Nanobody variants against the bacterial toxin RelE

The target is RelE, the toxin of a bacterial toxin-antitoxin addiction module. The nanobody's site lies mainly along a helix near the end of the target chain, where a hydrophobic patch is flanked by charged side chains.

Target sequence: MRKLQTVAELPTFTSQAAAIFSAEEKEEVISFLAANPLAGDEIPGTGGVRKVRVPAKGKGKRGGARVIYYWYSEDAPLYALLVYAKNKKTDLTPYEAKVVSALARAIKEHYRTRTK

Starting nanobody: QVQLVESGGGMVQPGGSLRLSCAASGFDFILSTMSWVRRAPGKGPEWVSDILAGFGITYYADSVKGRFTISRDNAKNTLYLQMNSLKPEDTALYYCVKVNFDGDGRTESWGQGTQVTVSS

This is the structural model for those sequences.
Amino acid sequence: MRKLQTVAELPTFTSQAAAIFSAEEKEEVISFLAANPLAGDEIPGTGGVRKVRVPAKGKGKRGGARVIYYWYSEDAPLYALLVYAKNKKTDLTPYEAKVVSALARAIKEHYRTRTK
Amino acid sequence: QVQLVESGGGMVQPGGSLRLSCAASGFDFILSTMSWVRRAPGKGPEWVSDILAGFGITYYADSVKGRFTISRDNAKNTLYLQMNSLKPEDTALYYCVKVNFDGDGRTESWGQGTQVTVSS
């Protein structure tokens, strides 16, 4: 039986996505993540934060975008953390990686200590 | 090194509002998960709310959900708790807490607390 995960957007992701995607494209990205929580590659050293490439044909499209997200387990939402256009940025800076790592750890511990 | 200084407590009638503040120093605030915990007279500590590292994922105890709002100002290194629709049961010493996740453990750094008293 296939399960669709709840996708929770951080305000930062919501703002960035509005600048990159049409409303239709954003819905497609969210649906894709909900169905494919493991599709992205883990970013080394972040404790499970993932990066996945998605099409971006909407506002200012120049060849796609990268969604940064975290998914702990089926019992937790998938958190969409950041998104940015491919043409300017290929990887997180060390500081950005540190921030998303701290956030991922906090999410993990929240759901580990609060069953269900 | 870690310093957490709460303020904004006081006496208020039921139905009233208060805003608590916590000035933080001695650590990288944006990377830290912050919490409010309260201790009512004669009771052990009761978790109130968390705001996670980064940009604003929040969680609340059922007893305060819809009435209390946790927030942070990362530029000012300040944690807030907006408390609305206060009840006598909310009377407690409220602590600002920095949560540390080290290896497989959780440790906490606590402030001195600020007293909130809700009575007619």

Numbering runs sequentially along each chain, without an antibody scheme. Initially, the binder's CDR1 loop meets target Lys98 and Val99, CDR2 covers target Ala102, Leu103, Ala106 and Ile107, and CDR3 reaches target Arg105 and Glu109. All structures are modeled, and the effects on binding are estimates that no experiment has tested.

Each candidate is made from and compared with the reference, the best design so far. Replacements are always in the binder.

1. Q: What do G103D and G105T do in CDR3? A: They are predicted to be harmful. Binder Gly103 makes a backbone hydrogen bond to target Arg105, which binder Gly105 only brushes. The candidate has no reliable pose; added side chains may disturb the loop's shape, but neither replacement is isolated.

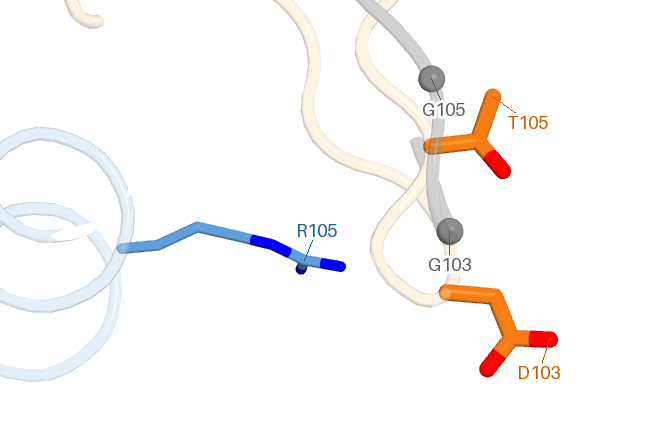
G103D and G105T near target Arg105, with old side chains gray, new ones orange and target residues blue. The close-ups each come from a single predicted structure, whose polar contacts are dashed; the description keeps to bonds found in a majority of the models.

2. Q: How do F101L and G105D fare? A: They are predicted to be harmless, with no gain, so the reference stays. Leucine keeps binder Phe101's packing against target Arg105, Ala106 and Glu109, suggesting that a ring is dispensable. Binder Asp105 makes no lasting contact, while binder Asp104 gains a salt bridge to target Lys108.

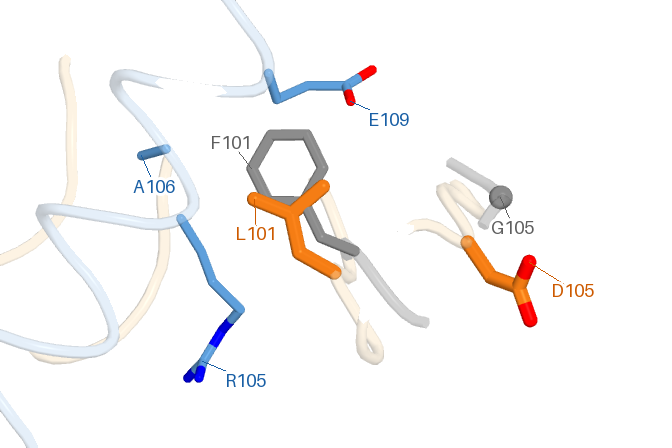
F101L and G105D with target Arg105, Ala106 and Glu109.

3. Q: What follows from L52R in CDR2? A: It is predicted to destabilize the complex. Binder Leu52 rests on target Leu103, Ala106 and Ile107. Arginine yields no dependable pose, plausibly because this nonpolar patch cannot compensate for burying a charge.

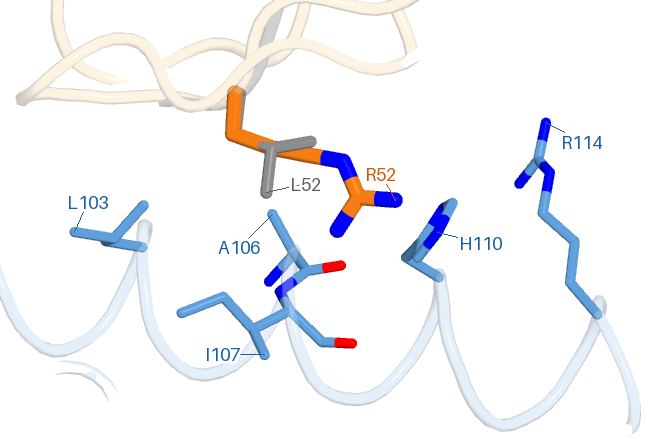
L52R overlaid on the reference pose, with target Leu103, Ala106, Ile107, His110 and Arg114.

4. Q: What about F55D, also in CDR2? A: It matches the reference in silico and is not kept. Binder Phe55 grazes target Thr12 and Val99, and aspartate grazes target Leu10 and Thr12, exchanging one marginal contact for another.

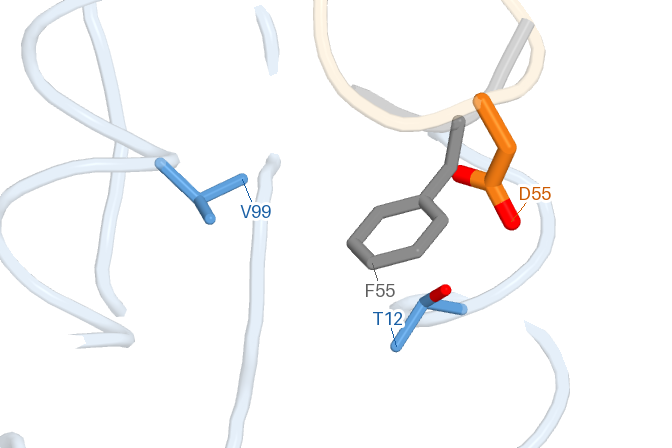
F55D beside target Thr12 and Val99.

5. Q: How does A53F with G105W compare? A: It underperforms greatly in silico. Binder Ala53 sits against target Ala102, where phenylalanine may lack room. Tryptophan could also distort CDR3 near target Arg105, and the candidate cannot be placed confidently.

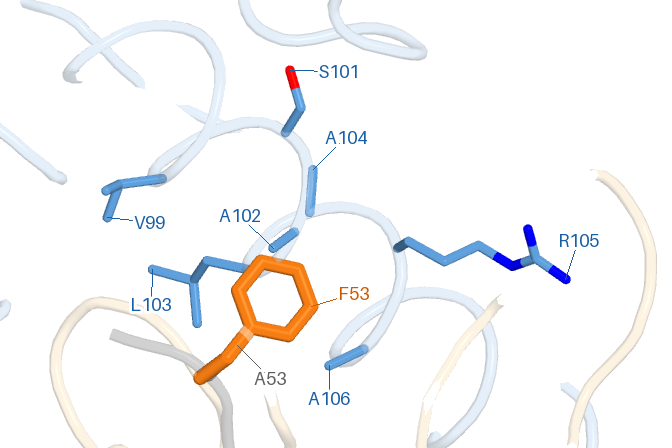
A53F overlaid on the reference pose, with target residues including Val99, Ala102, Leu103 and Ala106.

6. Q: What does G103R do alone? A: It is predicted to be harmful. Binder Gly103's backbone bond to target Arg105 gives way to an uncertain pose. The loop may need glycine's conformational freedom, and the two arginines might also repel each other.

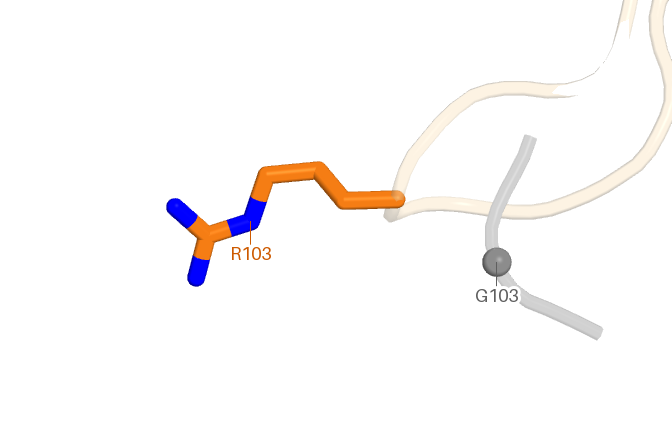
G103R overlaid on the reference pose, with no target residue close enough to draw.

7. Q: What happens with D28G and L52I? A: The pair is predicted to destabilize the complex severely. In the reference, binder Asp28 in CDR1 skims target Tyr95, and binder Leu52 covers the hydrophobic patch. No clear pose emerges afterward. Isoleucine's branch near the backbone may fit poorly, or glycine may loosen CDR1.

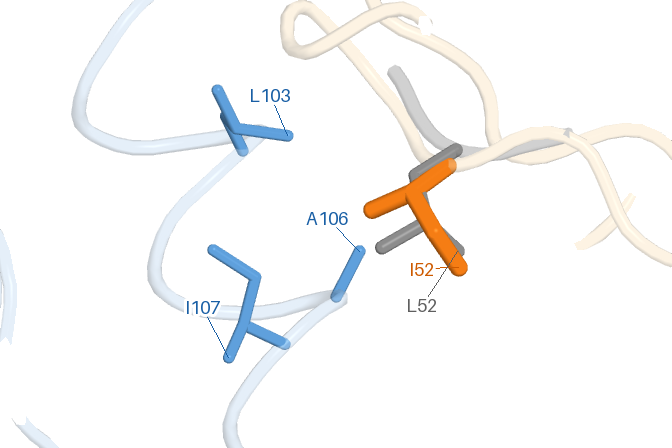
L52I overlaid on the reference pose, with target Leu103, Ala106 and Ile107.

8. Q: How do L31E and Y59S perform? A: They underperform in silico. Binder Leu31 lies against target Lys98 and Val99, while binder Tyr59 hydrogen-bonds to target Tyr79 and leans on target His110. The new pose is uncertain, but both replacements probably sacrifice nonpolar packing.

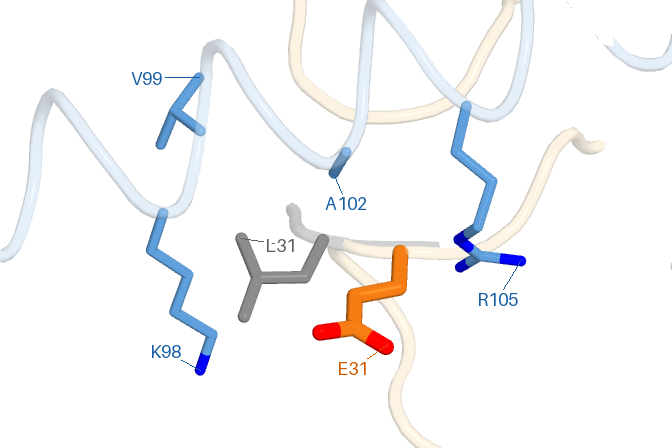
L31E with target Lys98, Val99, Ala102 and Arg105.

9. Q: What is the effect of F55V? A: Valine is predicted to be harmful, and the pose becomes unreliable. Binder Phe55's faint contacts with target Thr12 and Val99 do not explain this, especially since aspartate is tolerated here.

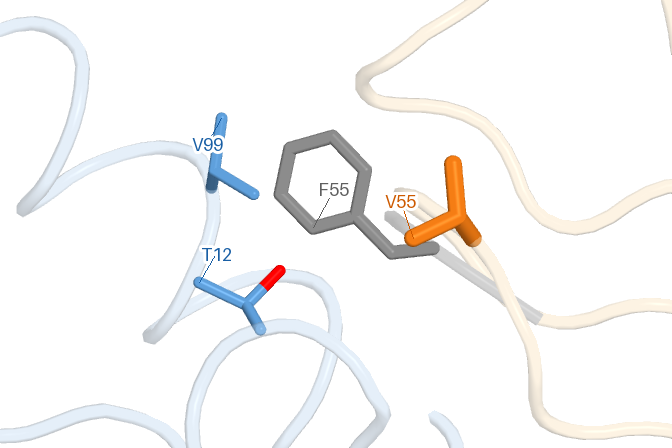
F55V beside target Thr12 and Val99.

10. Q: And D50T in CDR2? A: It is predicted to destabilize the complex, leaving no convincing pose. Binder Asp50 has no consistent target contact, so any role is presumably indirect, perhaps in supporting the loop.

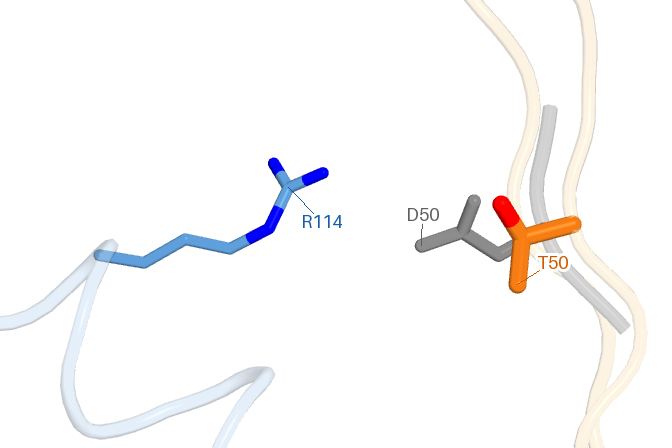
D50T with target Arg114.

11. Q: What do F55E and D102E bring? A: They are predicted to be helpful, and this candidate becomes the reference. Where phenylalanine made only glancing contact, binder Glu55 packs against target Thr12 and hydrogen-bonds to its backbone and side chain. Being one carbon longer than aspartate may give glutamate the necessary reach. Binder position 102 still just brushes target Arg105, and binder Leu31 gains packing on target Ala102. The contacts point toward F55E, but neither replacement is tested alone.

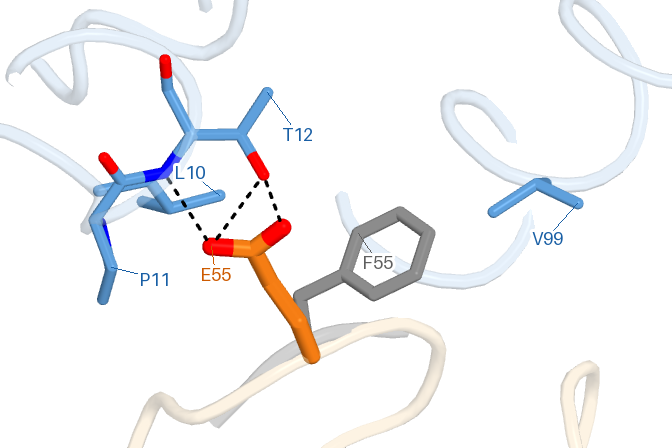
F55E with target Leu10, Pro11, Thr12 and Val99.

12. Q: How does A53Y with I57M fare? A: It underperforms by a wide margin in silico, without a trustworthy pose. Binder Ala53 meets target Ala102, and binder Ile57 nestles among target Leu10, Tyr79, Leu103 and Ile107. Tyrosine may crowd the helix, while flexible methionine may fill isoleucine's niche less well.

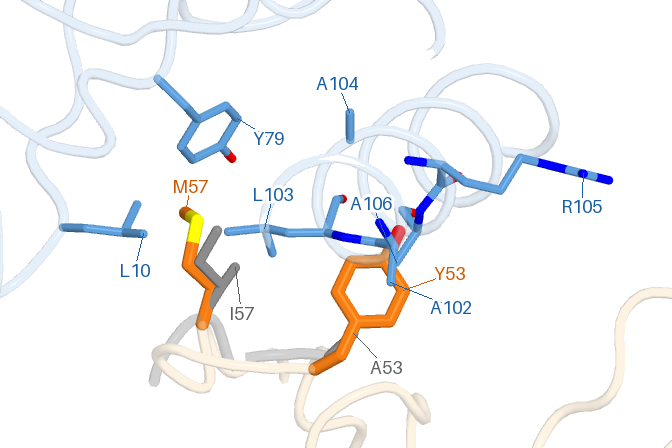
I57M and A53Y overlaid on the reference pose, with target residues including Leu10, Tyr79, Ala102 and Leu103.

13. Q: What comes of A53N and G103Y? A: They are predicted to be very harmful. Both enlarge small binder residues, one against target Ala102 and the other bonded to target Arg105. Crowding is a reasonable inference, though the candidate's placement is unresolved.

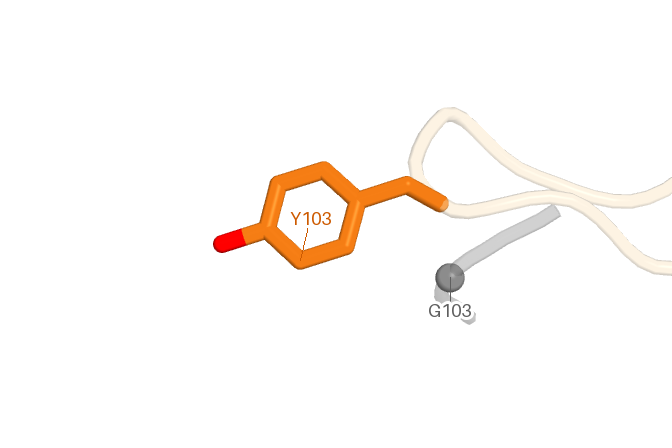
G103Y overlaid on the reference pose, with no target residue close enough to draw.

14. Q: What does S32Y do in CDR1? A: It is predicted to stabilize the complex and is carried forward. Neither serine nor tyrosine contacts the target steadily, so direct contacts offer no explanation. Binder framework residue Trp47 picks up packing against target Arg114, also seen in the starting design, which may reflect a shift in how the nanobody sits.

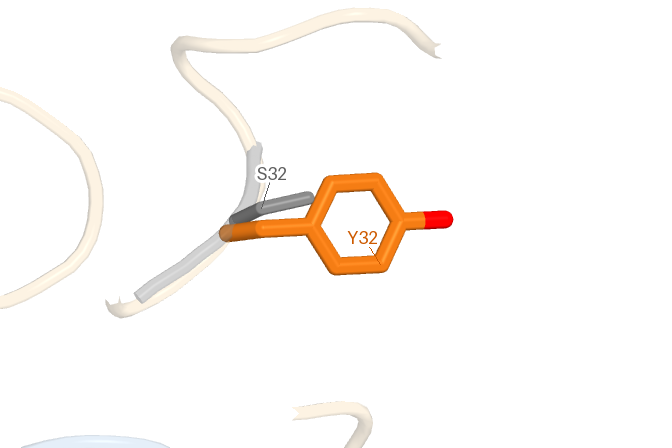
S32Y, with no target residue close enough to draw.

15. Q: How do E102D and G103I compare? A: They underperform heavily in silico. Binder position 102 loses its light touch on target Arg105, and binder Ile103 lacks glycine's backbone bond to that residue. Isoleucine is the likelier cause, since earlier references hold that bond with aspartate at 102.

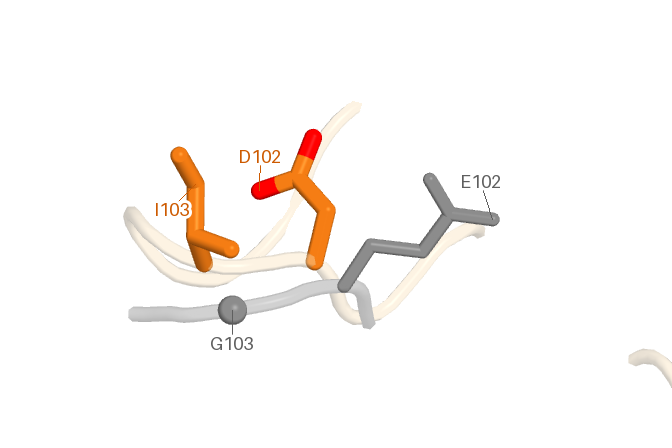
G103I and E102D, with no target residue close enough to draw.

16. Q: What results from Y59M and F101H? A: They are predicted to destabilize the complex strongly. Binder Met59 still meets target His110 but loses tyrosine's hydrogen bond to target Tyr79 and its packing on target Tyr111. Binder His101 keeps target Glu109 but releases target Arg105 and Ala106. Binder Leu52 and Ile57 also lose target Leu103, and binder Gly103 loses its backbone bond, suggesting that the interface loosens broadly.

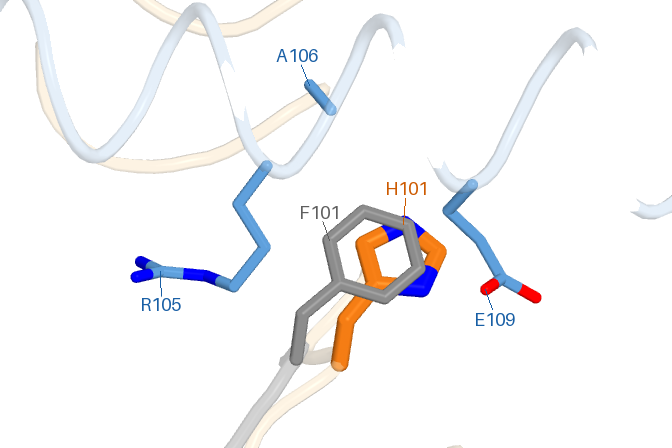
F101H with target Arg105, Ala106 and Glu109.

17. Q: What about D28F with G105A? A: The combination is predicted to be highly harmful, and no firm pose is found. In this reference, binder Asp28 hydrogen-bonds to target Tyr95, which a phenylalanine side chain cannot do. Alanine may also restrict CDR3 where binder Gly105 skims target Arg105.

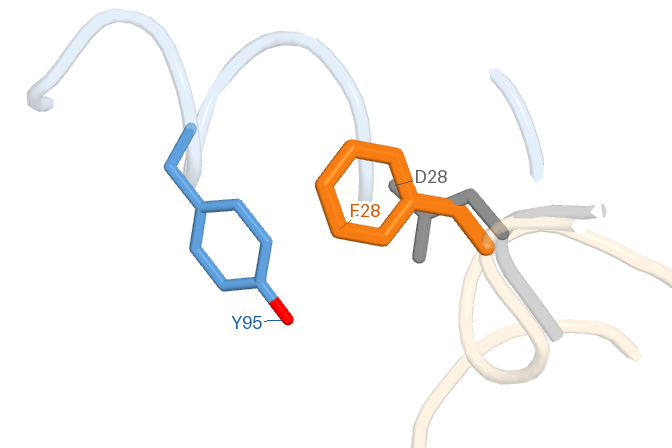
D28F beside target Tyr95.

18. Q: How do I30V and A53P perform? A: They outperform the reference in silico, and both are kept. Binder Pro53 extends alanine's contact with target Ala102 to target Leu103 and Ala106. Its compact ring may fill space that phenylalanine, tyrosine and polar asparagine suit poorly. Binder Val30 only grazes target Tyr95 and Val99, whereas isoleucine packed against the latter. Binder Glu55 gains contact with target Pro11, while binder Trp47 loses target Arg114. Proline looks the likelier contributor but is not isolated.

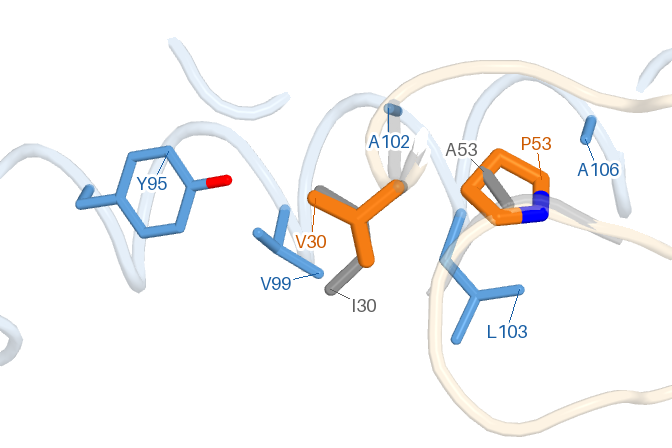
A53P and I30V with target Tyr95, Val99, Ala102, Leu103 and Ala106.

19. Q: What is the effect of F101E? A: It is predicted to be harmful. Binder Glu101 makes a backbone hydrogen bond to target Arg105 and still touches target Glu109, but the packing on target Arg105 and Ala106 disappears, as does binder Gly103's bond. Since leucine is tolerated here, lost nonpolar surface is a likely cause, perhaps compounded by neighboring negative charges.

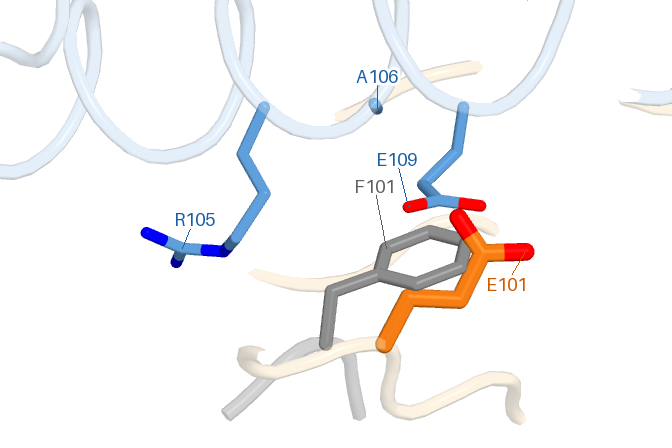
F101E with target Arg105, Ala106 and Glu109.

The best design overall is candidate 18, carrying I30V, S32Y, A53P, F55E and D102E. It far outperforms the start in silico, and its interface is predicted with moderate confidence.

Final nanobody: QVQLVESGGGMVQPGGSLRLSCAASGFDFVLYTMSWVRRAPGKGPEWVSDILPGEGITYYADSVKGRFTISRDNAKNTLYLQMNSLKPEDTALYYCVKVNFEGDGRTESWGQGTQVTVSS

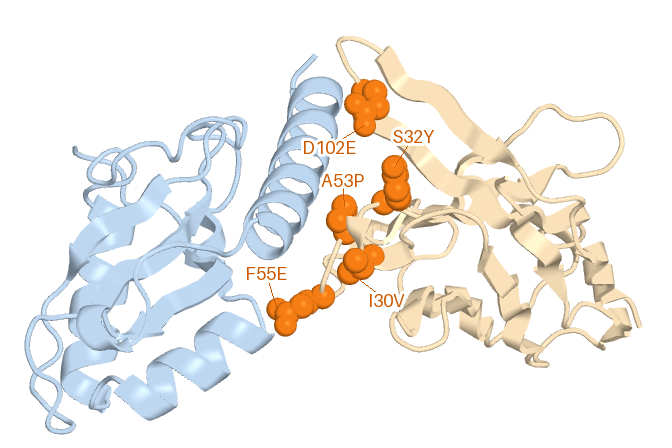
The final complex, with the target pale blue, the binder pale orange and side chains that differ from the start as orange spheres.

The predictions favor a closely fitted hydrophobic center in CDR2. Binder Leu52, Pro53 and Ile57 together cover target Ala102, Leu103, Ala106 and Ile107. On either side, they favor nonpolar packing by binder Leu31 against target Lys98 and Val99, and by phenylalanine, or possibly leucine, at binder position 101 against target Arg105, Ala106 and Glu109.

Around that center, the favored design uses hydrogen bonds: binder Asp28 to target Tyr95, binder Glu55 to target Thr12, binder Tyr59 to target Tyr79, and the backbone of binder Gly103 to target Arg105. Binder Tyr32 and Asp50 are also preferred, despite lacking steady target contacts.

In the binder, the predictions argue against arginine at 52, valine at 55, glutamate at 101 and every tested replacement of Gly103. They also disfavor aromatic bulk at 53 and the loss of Asp28 or Tyr59, although that evidence comes only from paired replacements.